# Substitutions in a minibinder against a PD1-like DNA-binding motif protein

The target was a predicted DNA-binding protein with a PD1-like DNA-binding motif, from Halarsenatibacteraceae.

Target sequence: MEYTQVERGRIYALRLEEGDELPETIEELAKMENISSALVLFLGGAEKGSQVVAGPESIEDSKIEPEVKKLPEISEAAGFGTIFPDEDDEPVLHLHAAFGHGEETITGCTRRGVPIWLTGEVIIMELLNHSASRQPDEESGFDLLNIH

Starting binder sequence: GELTIRVTLKIGDEEYVFEVTADSPKELGRMAYAYIRFIVKKYIYERLKSNPEKREEYFQESSKLSPEEMLRLFLPDDPDANPTVTVEPLNKN

Co-folded model of the target and the binder:
């Protein structure tokens, strides 16, 4: 385990609308407001056909293919994410959410794109006084959170 | 010190004015670009509401494109969708 203390910065409340999407709209706001790191809370509607990454599909073929699920129906969603800078100091949101319709729920990463249905509500809490960033990790092949 | 610029973006008959403040020209440029991008995306989406095929393509492709590339790809037949950007420094004490 690696850890560091952070301080709370600015807190934003925003309403997402149709035409907005996860994660891009939130990453755009982070750039517009010069937010490097944040906690992100999301709840709202997700369009039918939104792409949810539900883990690796296969690792036996010497490549890791993500299992991408498309939402079969308009879904109610709730999720959490973090923004940290990448190696180019660009803010990157990793947000995972549960997407429910009727009795079915699909849970996963929003990195492939989730267009908003109707509306979404987001709270962003900026994190200050740290040097944490996402860095490429050769052993895993993922960008991992590095805490200095 | 803090630096402030005023940015005017014109797209067709519409004009958008905003200000950004940061500690460096690099940060100002990044913030201004993100604002321009956000405005252009809303401009395009509103004009794609009646074209579901292009709307789906918009969500798939727009994140990889510059504002000008987005306008050219998604509004190719709009002769007024030609953006101009004007920047004015406001720190002149």
């Amino acid at each position: 385990m690696e850890y560091t203390q952070v301080e709370r910065g600015r807190i934003y409340a925003l309403r997402l609308e149709e035409g907005d999407e996860l994660p891009e709209t939130i990453e755009e706001l982070a750039k517009m407001e010069n937010i490097s790191s944040a906690l992100v809370l999301f709840l709202g509607g997700a369009e039918k056909g939104s792409q949810v990454v539900a883990g690796p599909e296969s690792i036996e073929d010497s490549k890791i293919e993500p299992e991408v699920k498309k939402l079969p129906e308009i879904s109610e969603a709730a999720g959490f994410g973090t923004i940290f800078p990448d190696e180019d100091d660009e803010p990157v949101l990793h947000l995972h959410a549960a997407f429910g319709h009727g009795e079915e729920t699909i849970t996963g990463c929003t990195r492939r794109g989730v267009p908003i249905w109707l509306t979404g509500e987001v709270i962003i809490m900026e994190l200050l006084n740290h040097s944490a960033s996402r860095q490429p990790d050769e052993e895993s092949g993922f960008d991992l959170l590095n805490i200095h | 010190g803090e630096l402030t610029i005023r940015v005017t973006l014109k797209i067709g008959d519409e004009e958008y004015v905003f200000e950004v403040t940061a500690d460096s020209p690099k940060e100002l440029g990044r913030m201004a670009y993100a604002y321009i991008r956000f405005i252009v995306k809303k401009y395009i989406y509103e004009r794609l509401k009646s074209n579901p095929e292009k709307r789906e393509e918009y969500f798939q492709e727009s994140s990889k494109l510059s504002p000008e590339e987005m306008l050219r790809l998604f509004l190719p037949d709009d002769p007024d969708a030609n953006p101009t950007v004007t920047v004015e420094p406001l720190n002149k004490n």

All structures and binding outcomes here were computed, and none was measured in an experiment.

## Lys41 to Asn, Ser63 to Lys

In the starting design, our first template, binder Lys41 on helix 1 formed salt bridges with target Glu24 and Glu28, while Ser63 on helix 2 grazed Glu24. The mutant was predicted to be much the weaker binder, with no reliable docking. Asparagine is short and neutral, so losing the bridges may have cost more than the new lysine could repay.

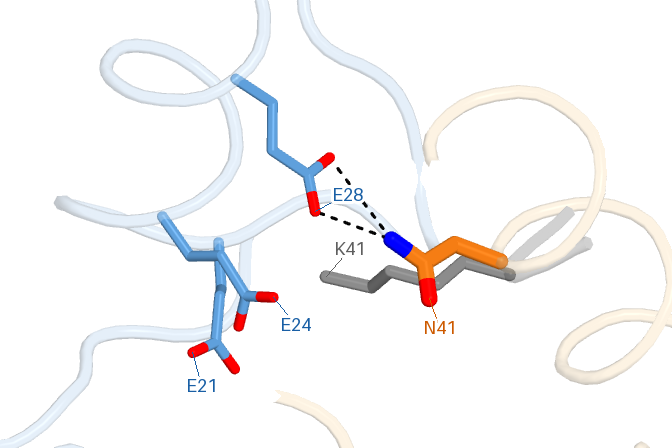
Lys41 to Asn near target Glu21, Glu24 and Glu28, with the old side chain gray, the new one orange and target residues blue. The close-ups each come from a single predicted structure, whose polar contacts are dashed; the description keeps to bonds found in a majority of the models.

## Glu27 to Gln, Met31 to Arg, Phe59 to Ile

On helix 1, Glu27 hydrogen-bonded to target Asn34, and Met31 lay against target Met32 and Asn34. Phe59, on helix 2, covered the target's loop residues Gly19, Glu21 and Pro115. Predicted affinity came out far behind the template's, and no convincing complex emerged. Two packing sites had changed together, so neither could be blamed alone.

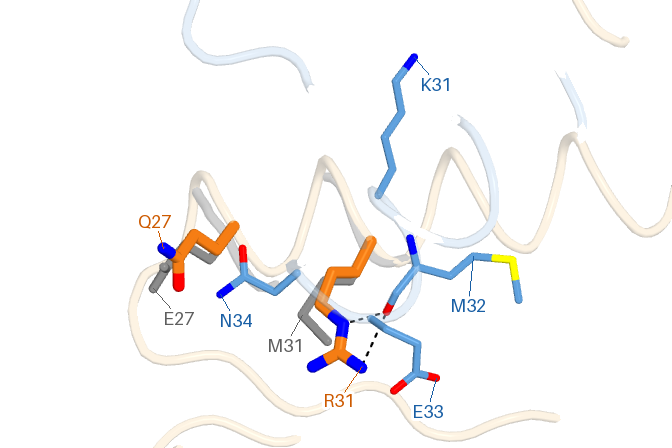
Met31 to Arg and Glu27 to Gln beside target Lys31, Met32, Glu33 and Asn34.

## Tyr58 to Phe, Phe59 to Tyr

This pair moved a hydroxyl along helix 2, from Tyr58, which brushed target Gly19, to the ring covering Gly19, Glu21 and Pro115. The model suggested looser binding than the template's. Tyr59 hydrogen-bonded to target Glu21 and kept Pro115, and binder Tyr45 gained a hydrogen bond to Gly19's backbone. However, Phe58 made no lasting contact and binder Arg37 lost its bridge to target Glu28, which perhaps outweighed those gains.

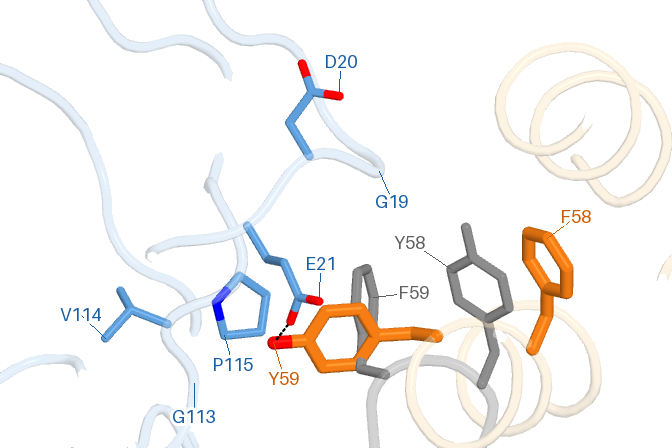
Phe59 to Tyr and Tyr58 to Phe near target Gly19, Glu21 and Pro115.

## Phe38 to Tyr, Tyr45 to Phe

Both rings sat on helix 1, Phe38 against target Met32 and Tyr45 against target Glu18 and Gly19. The mutant was computed to bind far more weakly and could not be placed with confidence. The contacts offered no explanation for so large a response to conservative substitutions.

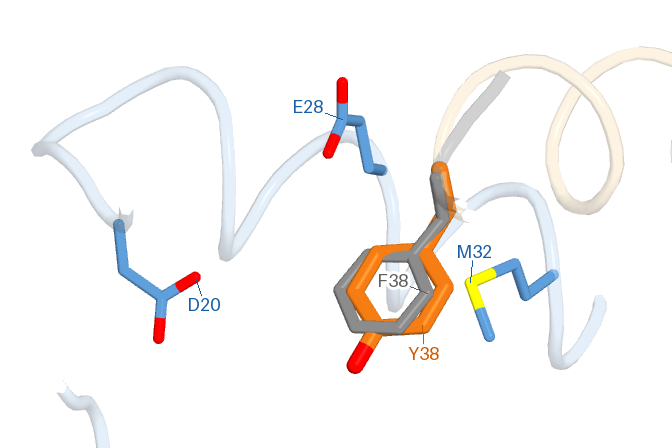
Phe38 to Tyr, overlaid on the template's pose, near target Asp20, Glu28 and Met32.

## Arg37 to Gln, Phe59 to Leu

Arg37, on helix 1, paired with target Glu24 and Glu28, and Phe59 reached Gly19, Glu21 and Pro115. Modelled affinity fell behind the template's. Gln37 held no stable contact, and Leu59 kept only target Gly19. The lost charge and the smaller packing surface could both have contributed.

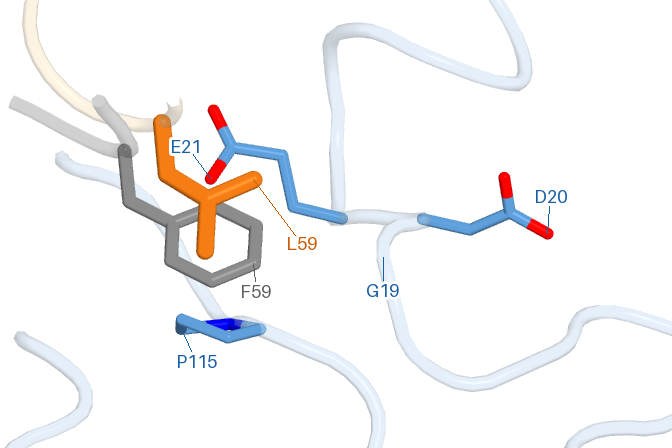
Phe59 to Leu near target Gly19, Asp20, Glu21 and Pro115.

## Tyr45 to Glu, Ser63 to Asp

Tyr45 rested on target Glu18 and Gly19, and Ser63 just reached Glu24. The prediction was for probably looser binding. Glu45 disengaged, while Asp63 pressed against target Glu24, close to Glu21 and Glu28 as well. Binder Phe59 also lost target Glu21 and Pro115. Repulsion from this acidic surface was a plausible cause, alongside removal of the ring.

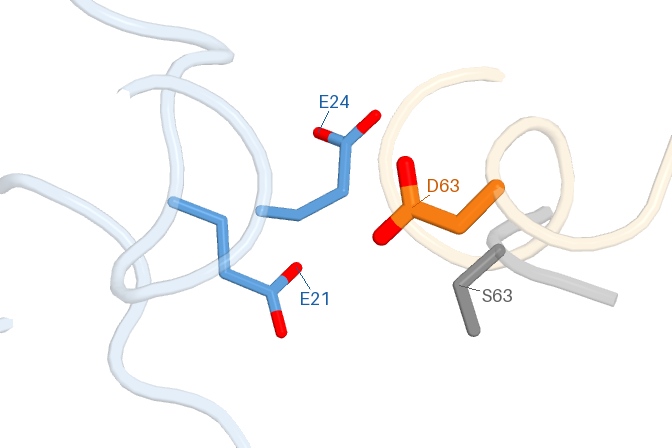
Ser63 to Asp beside target Glu21 and Glu24.

## Tyr45 to Leu, Phe59 to Leu

These two rings flanked target Gly19, with Tyr45 also touching Glu18 and Phe59 touching Glu21 and Pro115. The mutant was predicted to be far weaker than the template, and its placement was uncertain. Glycine leaves the backbone exposed, and flat rings probably cover it better than branched leucines do.

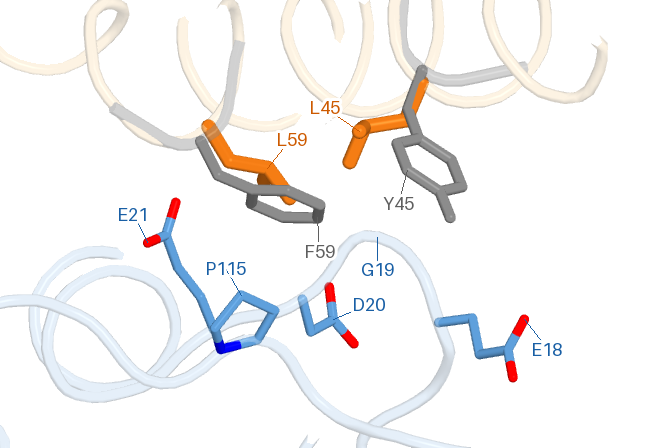
Phe59 to Leu and Tyr45 to Leu, overlaid on the template's pose, near target Glu18, Gly19, Glu21 and Pro115.

## Lys42 to Ile, Phe59 to Ser

Lys42, on helix 1, bridged to target Glu17, in the same loop that Phe59 covered at Gly19 and Glu21. Computed affinity came out well behind, with no dependable pose. Removing both a charge pair and a ring likely left too little to hold that loop.

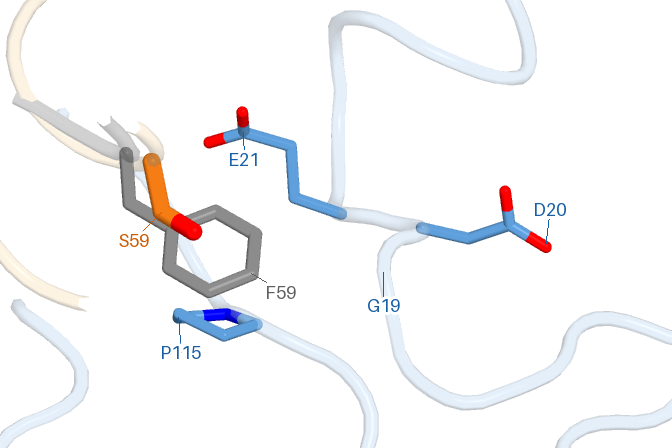
Phe59 to Ser, overlaid on the template's pose, near target Gly19, Glu21 and Pro115.

## Ala34 to Leu, Phe38 to Asn

Ala34 fitted against Lys31 and Met32 on a target helix, and Phe38, one turn along, shared Met32. The model pointed to much looser binding and settled on no clear complex. Asparagine would offer the methionine little nonpolar surface, although leucine's bulk may also have mattered.

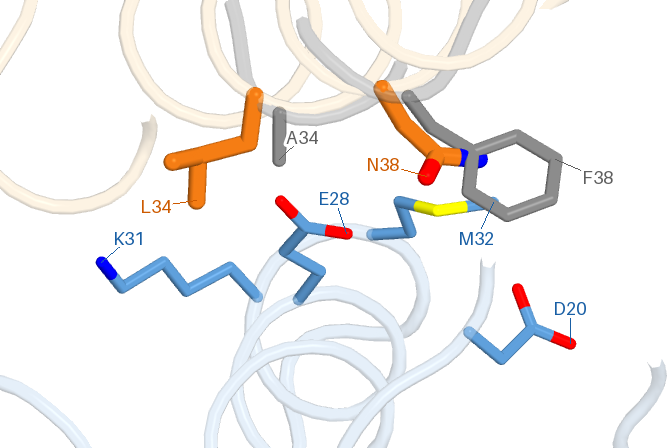
Ala34 to Leu and Phe38 to Asn, overlaid on the template's pose, near target Asp20, Glu28, Lys31 and Met32.

## Met31 to Gln, Phe38 to Lys, Lys41 to Trp

Met31 and Phe38 both contacted target Met32, and Lys41 bridged Glu24 and Glu28. This mutant was predicted to be much the weaker binder, lacking a credible pose. It put polar groups by the methionine and an uncharged ring by the glutamates, presumably mismatching both patches.

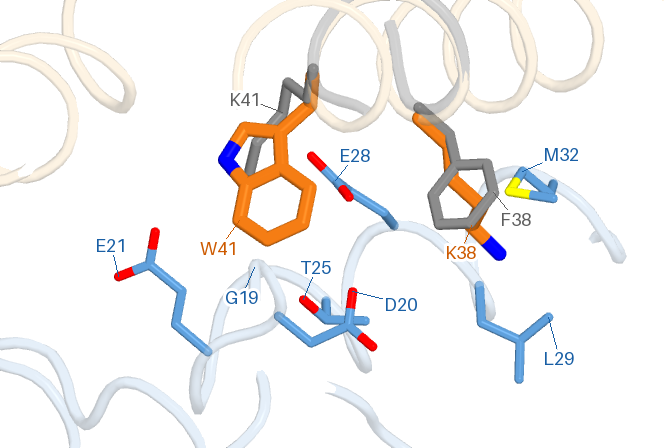
Lys41 to Trp and Phe38 to Lys, overlaid on the template's pose, near target Asp20, Glu21, Glu28 and Met32.

## Ala34 to Glu, Ser63 to Leu

Ala34 touched target Lys31 and Met32, while Ser63 skimmed Glu24. Expected affinity came out behind the template's. Glu34 kept both neighbours, Leu63 leaned on target Glu24, and binder Arg30 and Tyr35 gained hydrogen bonds to the target's Lys31 backbone and Glu33, respectively. These contacts did not account for the decline.

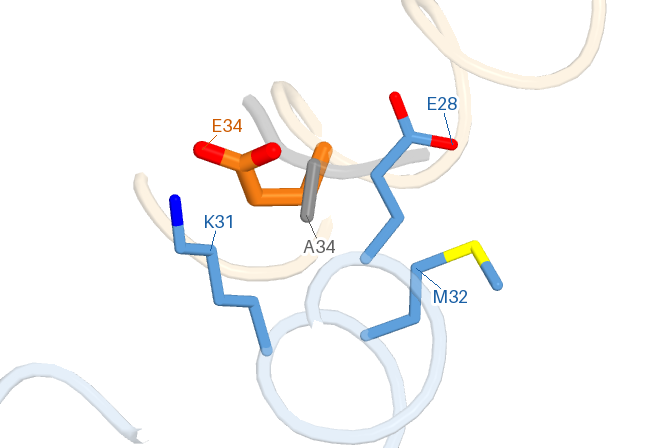
Ala34 to Glu beside target Glu28, Lys31 and Met32.

## Arg30 to Gln, Arg37 to Met, Lys42 to Tyr

On helix 1, Arg30 hydrogen-bonded to the backbone of target Asp89, Arg37 paired with Glu24 and Glu28, and Lys42 paired with Glu17. Binding was predicted to be much looser, with no trustworthy docking. Stripping three positive charges probably undid the match to the acidic target.

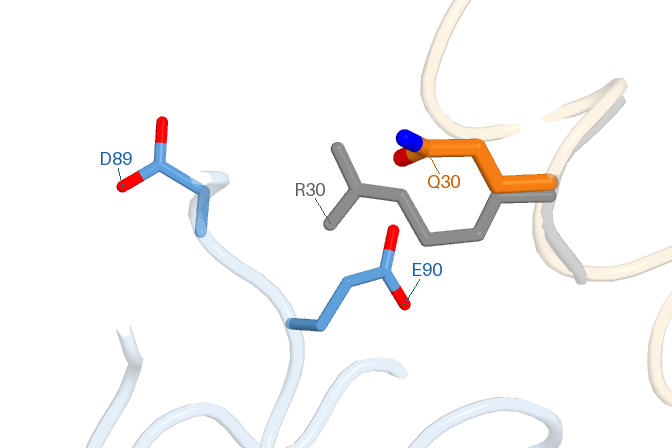
Arg30 to Gln, overlaid on the template's pose, near target Asp89 and Glu90.

## Met31 to Arg, Tyr35 to Lys

Met31 and Tyr35, a turn apart, both lay against target Met32, with Met31 also reaching Asn34. The mutant was modelled as far weaker and found no secure position. Charged side chains may have been poor partners for the methionine, especially with target Lys31 next door.

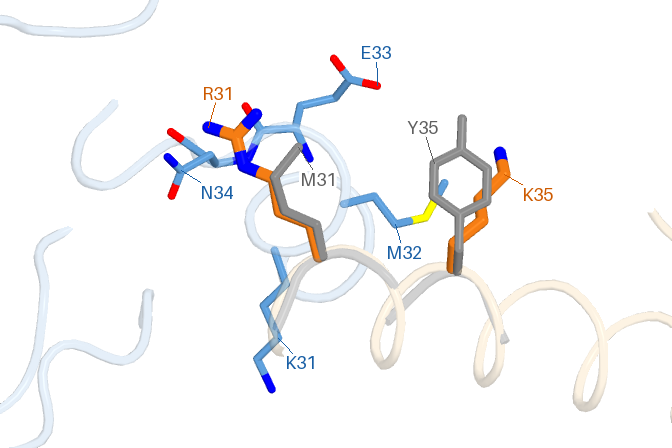
Met31 to Arg and Tyr35 to Lys, overlaid on the template's pose, near target Lys31, Met32, Glu33 and Asn34.

## Phe38 to Tyr, Phe59 to Tyr

Phe38 contacted target Met32, and Phe59 covered Gly19, Glu21 and Pro115. Predicted affinity came out ahead, and this mutant became the template. Tyr38 kept target Met32 while touching and hydrogen-bonding to Asp20. Tyr59 gave up Glu21 but kept Gly19 and Pro115, adding a hydrogen bond to Gly19's backbone. The hydroxyls seemingly anchored the loop while the rings continued to pack. Each substitution had earlier appeared in a mutant predicted to be weaker, so any benefit depended on context.

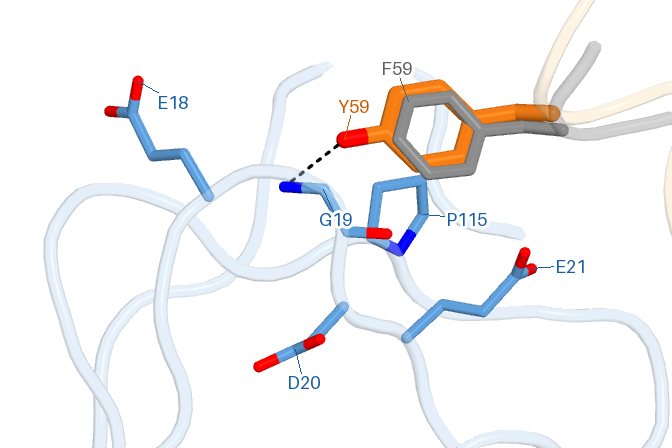
Phe59 to Tyr near target Gly19, Asp20, Glu21 and Pro115.

## Lys41 to His, Tyr45 to Asn

Lys41 still bridged target Glu24 and Glu28, and Tyr45 still lay over Glu18 and Gly19. The calculation indicated much looser binding than the new template's, with no well-defined complex. Histidine is shorter than lysine and mostly neutral, and asparagine has no ring, so both interactions probably suffered.

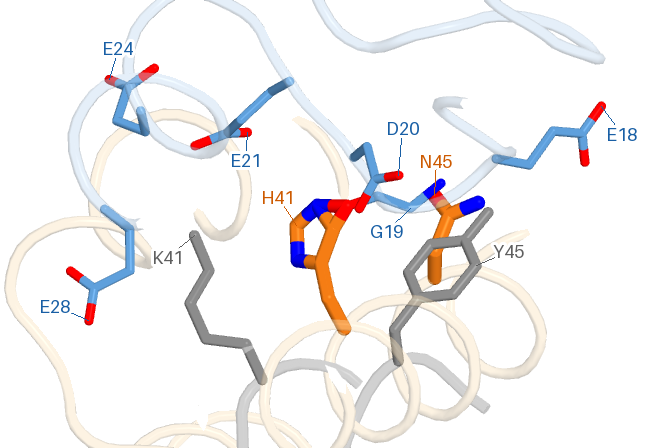
Lys41 to His and Tyr45 to Asn near target Glu18, Gly19, Glu24 and Glu28.

## Ser24 to Thr, Tyr45 to Phe, Glu46 to Lys

Of these binder residues, Tyr45 touched target Glu18 and Gly19, while Ser24, in a loop, and Glu46, on helix 1, had no persistent target contact. The mutant was predicted to be the stronger binder and was carried forward as the template. Phe45 kept the same packing, suggesting that the hydroxyl was dispensable here, and Thr24 and Lys46 stayed clear of the target. The charge reversal may have helped at long range, but no substitution could be credited individually.

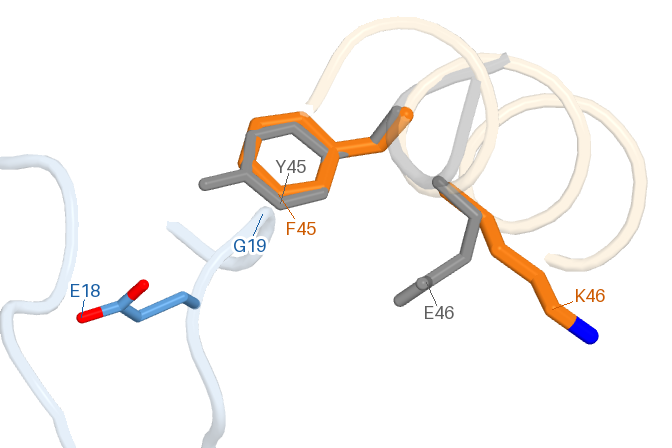
Tyr45 to Phe and Glu46 to Lys near target Glu18 and Gly19.

## Val20 to Thr, Ala34 to Gly

Binder Val20, on strand 2, grazed target Met32, and Ala34 sat against Lys31 and Met32. Computed affinity dropped far behind the template's. Thr20 lost contact and Gly34 hardly reached Met32. Elsewhere, binder Tyr38 lost target Met32 and Glu27 lost its hydrogen bond to Asn34, though Tyr59 picked up Glu21. Packing around the methionine had apparently loosened, and glycine may also have destabilized the helix.

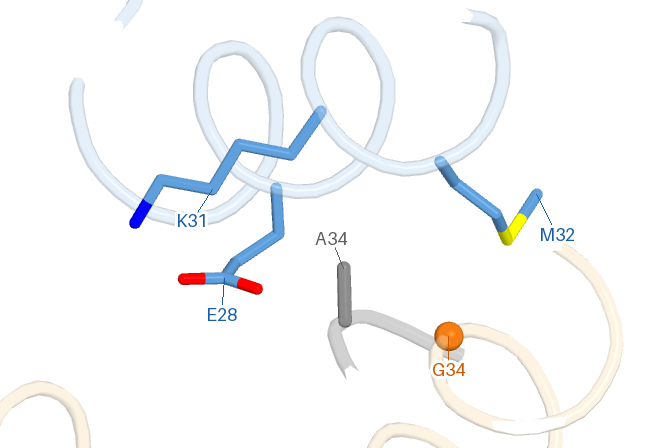
Ala34 to Gly beside target Glu28, Lys31 and Met32.

## Tyr35 to His, Leu48 to Ile

Tyr35 lay against target Met32, whereas Leu48, further along helix 1, made no regular target contact. The model suggested tighter binding, and both substitutions were kept. His35 still touched Met32, Ile48 remained off the interface, and binder Arg30 gained a salt bridge with target Glu90. A small repositioning might have allowed that bridge, but its origin was unclear.

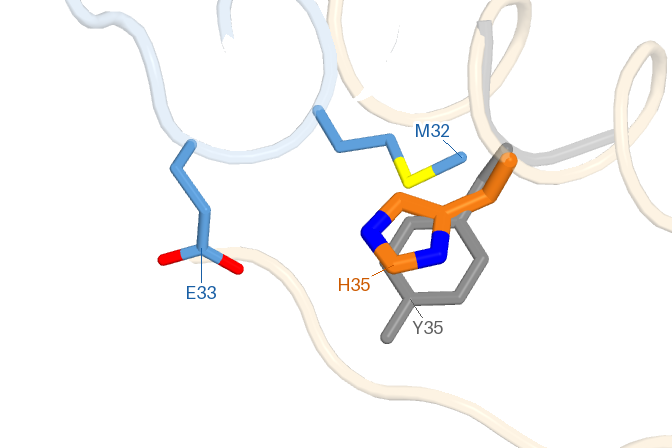
Tyr35 to His near target Met32 and Glu33.

## What the predictions favored

That last mutant was the best overall, with a confidently modelled interface and predicted binding far stronger than the starting design's. It carried Thr24, His35, Tyr38, Phe45, Lys46, Ile48 and Tyr59.

Final binder sequence: GELTIRVTLKIGDEEYVFEVTADTPKELGRMAYAHIRYIVKKYIFKRIKSNPEKREEYYQESSKLSPEEMLRLFLPDDPDANPTVTVEPLNKN

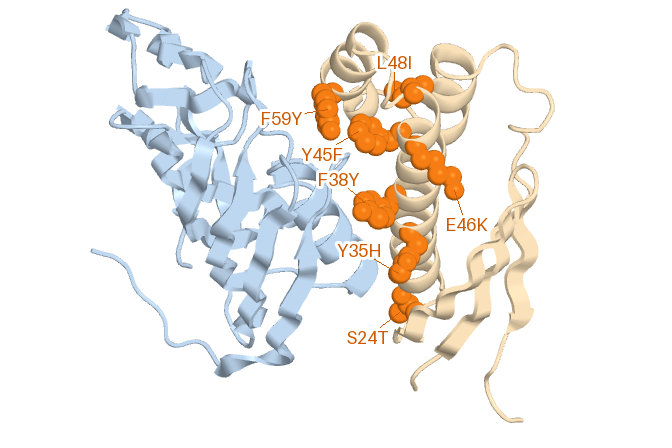
The final complex, with the target pale blue, the binder pale orange and side chains that differ from the start as orange spheres.

Toward the target's acidic residues, the predictions favored long, positive side chains: binder Arg37 and Lys41 for Glu24 and Glu28, Lys42 for Glu17, and Arg30 for Glu90 and the Asp89 backbone. In the final model, binder Arg55 also paired with target Glu47.

Around target Met32, they favored uncharged packing from binder Met31, a small Ala34 and rings at 35 and 38, with Glu27 hydrogen-bonding to target Asn34 nearby. Over the target's Gly19 loop, they favored aromatics at binder positions 45 and 59, and the paired hydroxyls of Tyr38 and Tyr59, reaching Asp20 and the Gly19 backbone.

Since substitutions always came in groups, the cautions apply to combinations. The predictions argued against neutralizing the basic residues, placing an acid near target Glu24, putting charges or glycine against target Met32, and replacing the rings at binder positions 38, 45 and 59 with nonaromatic side chains.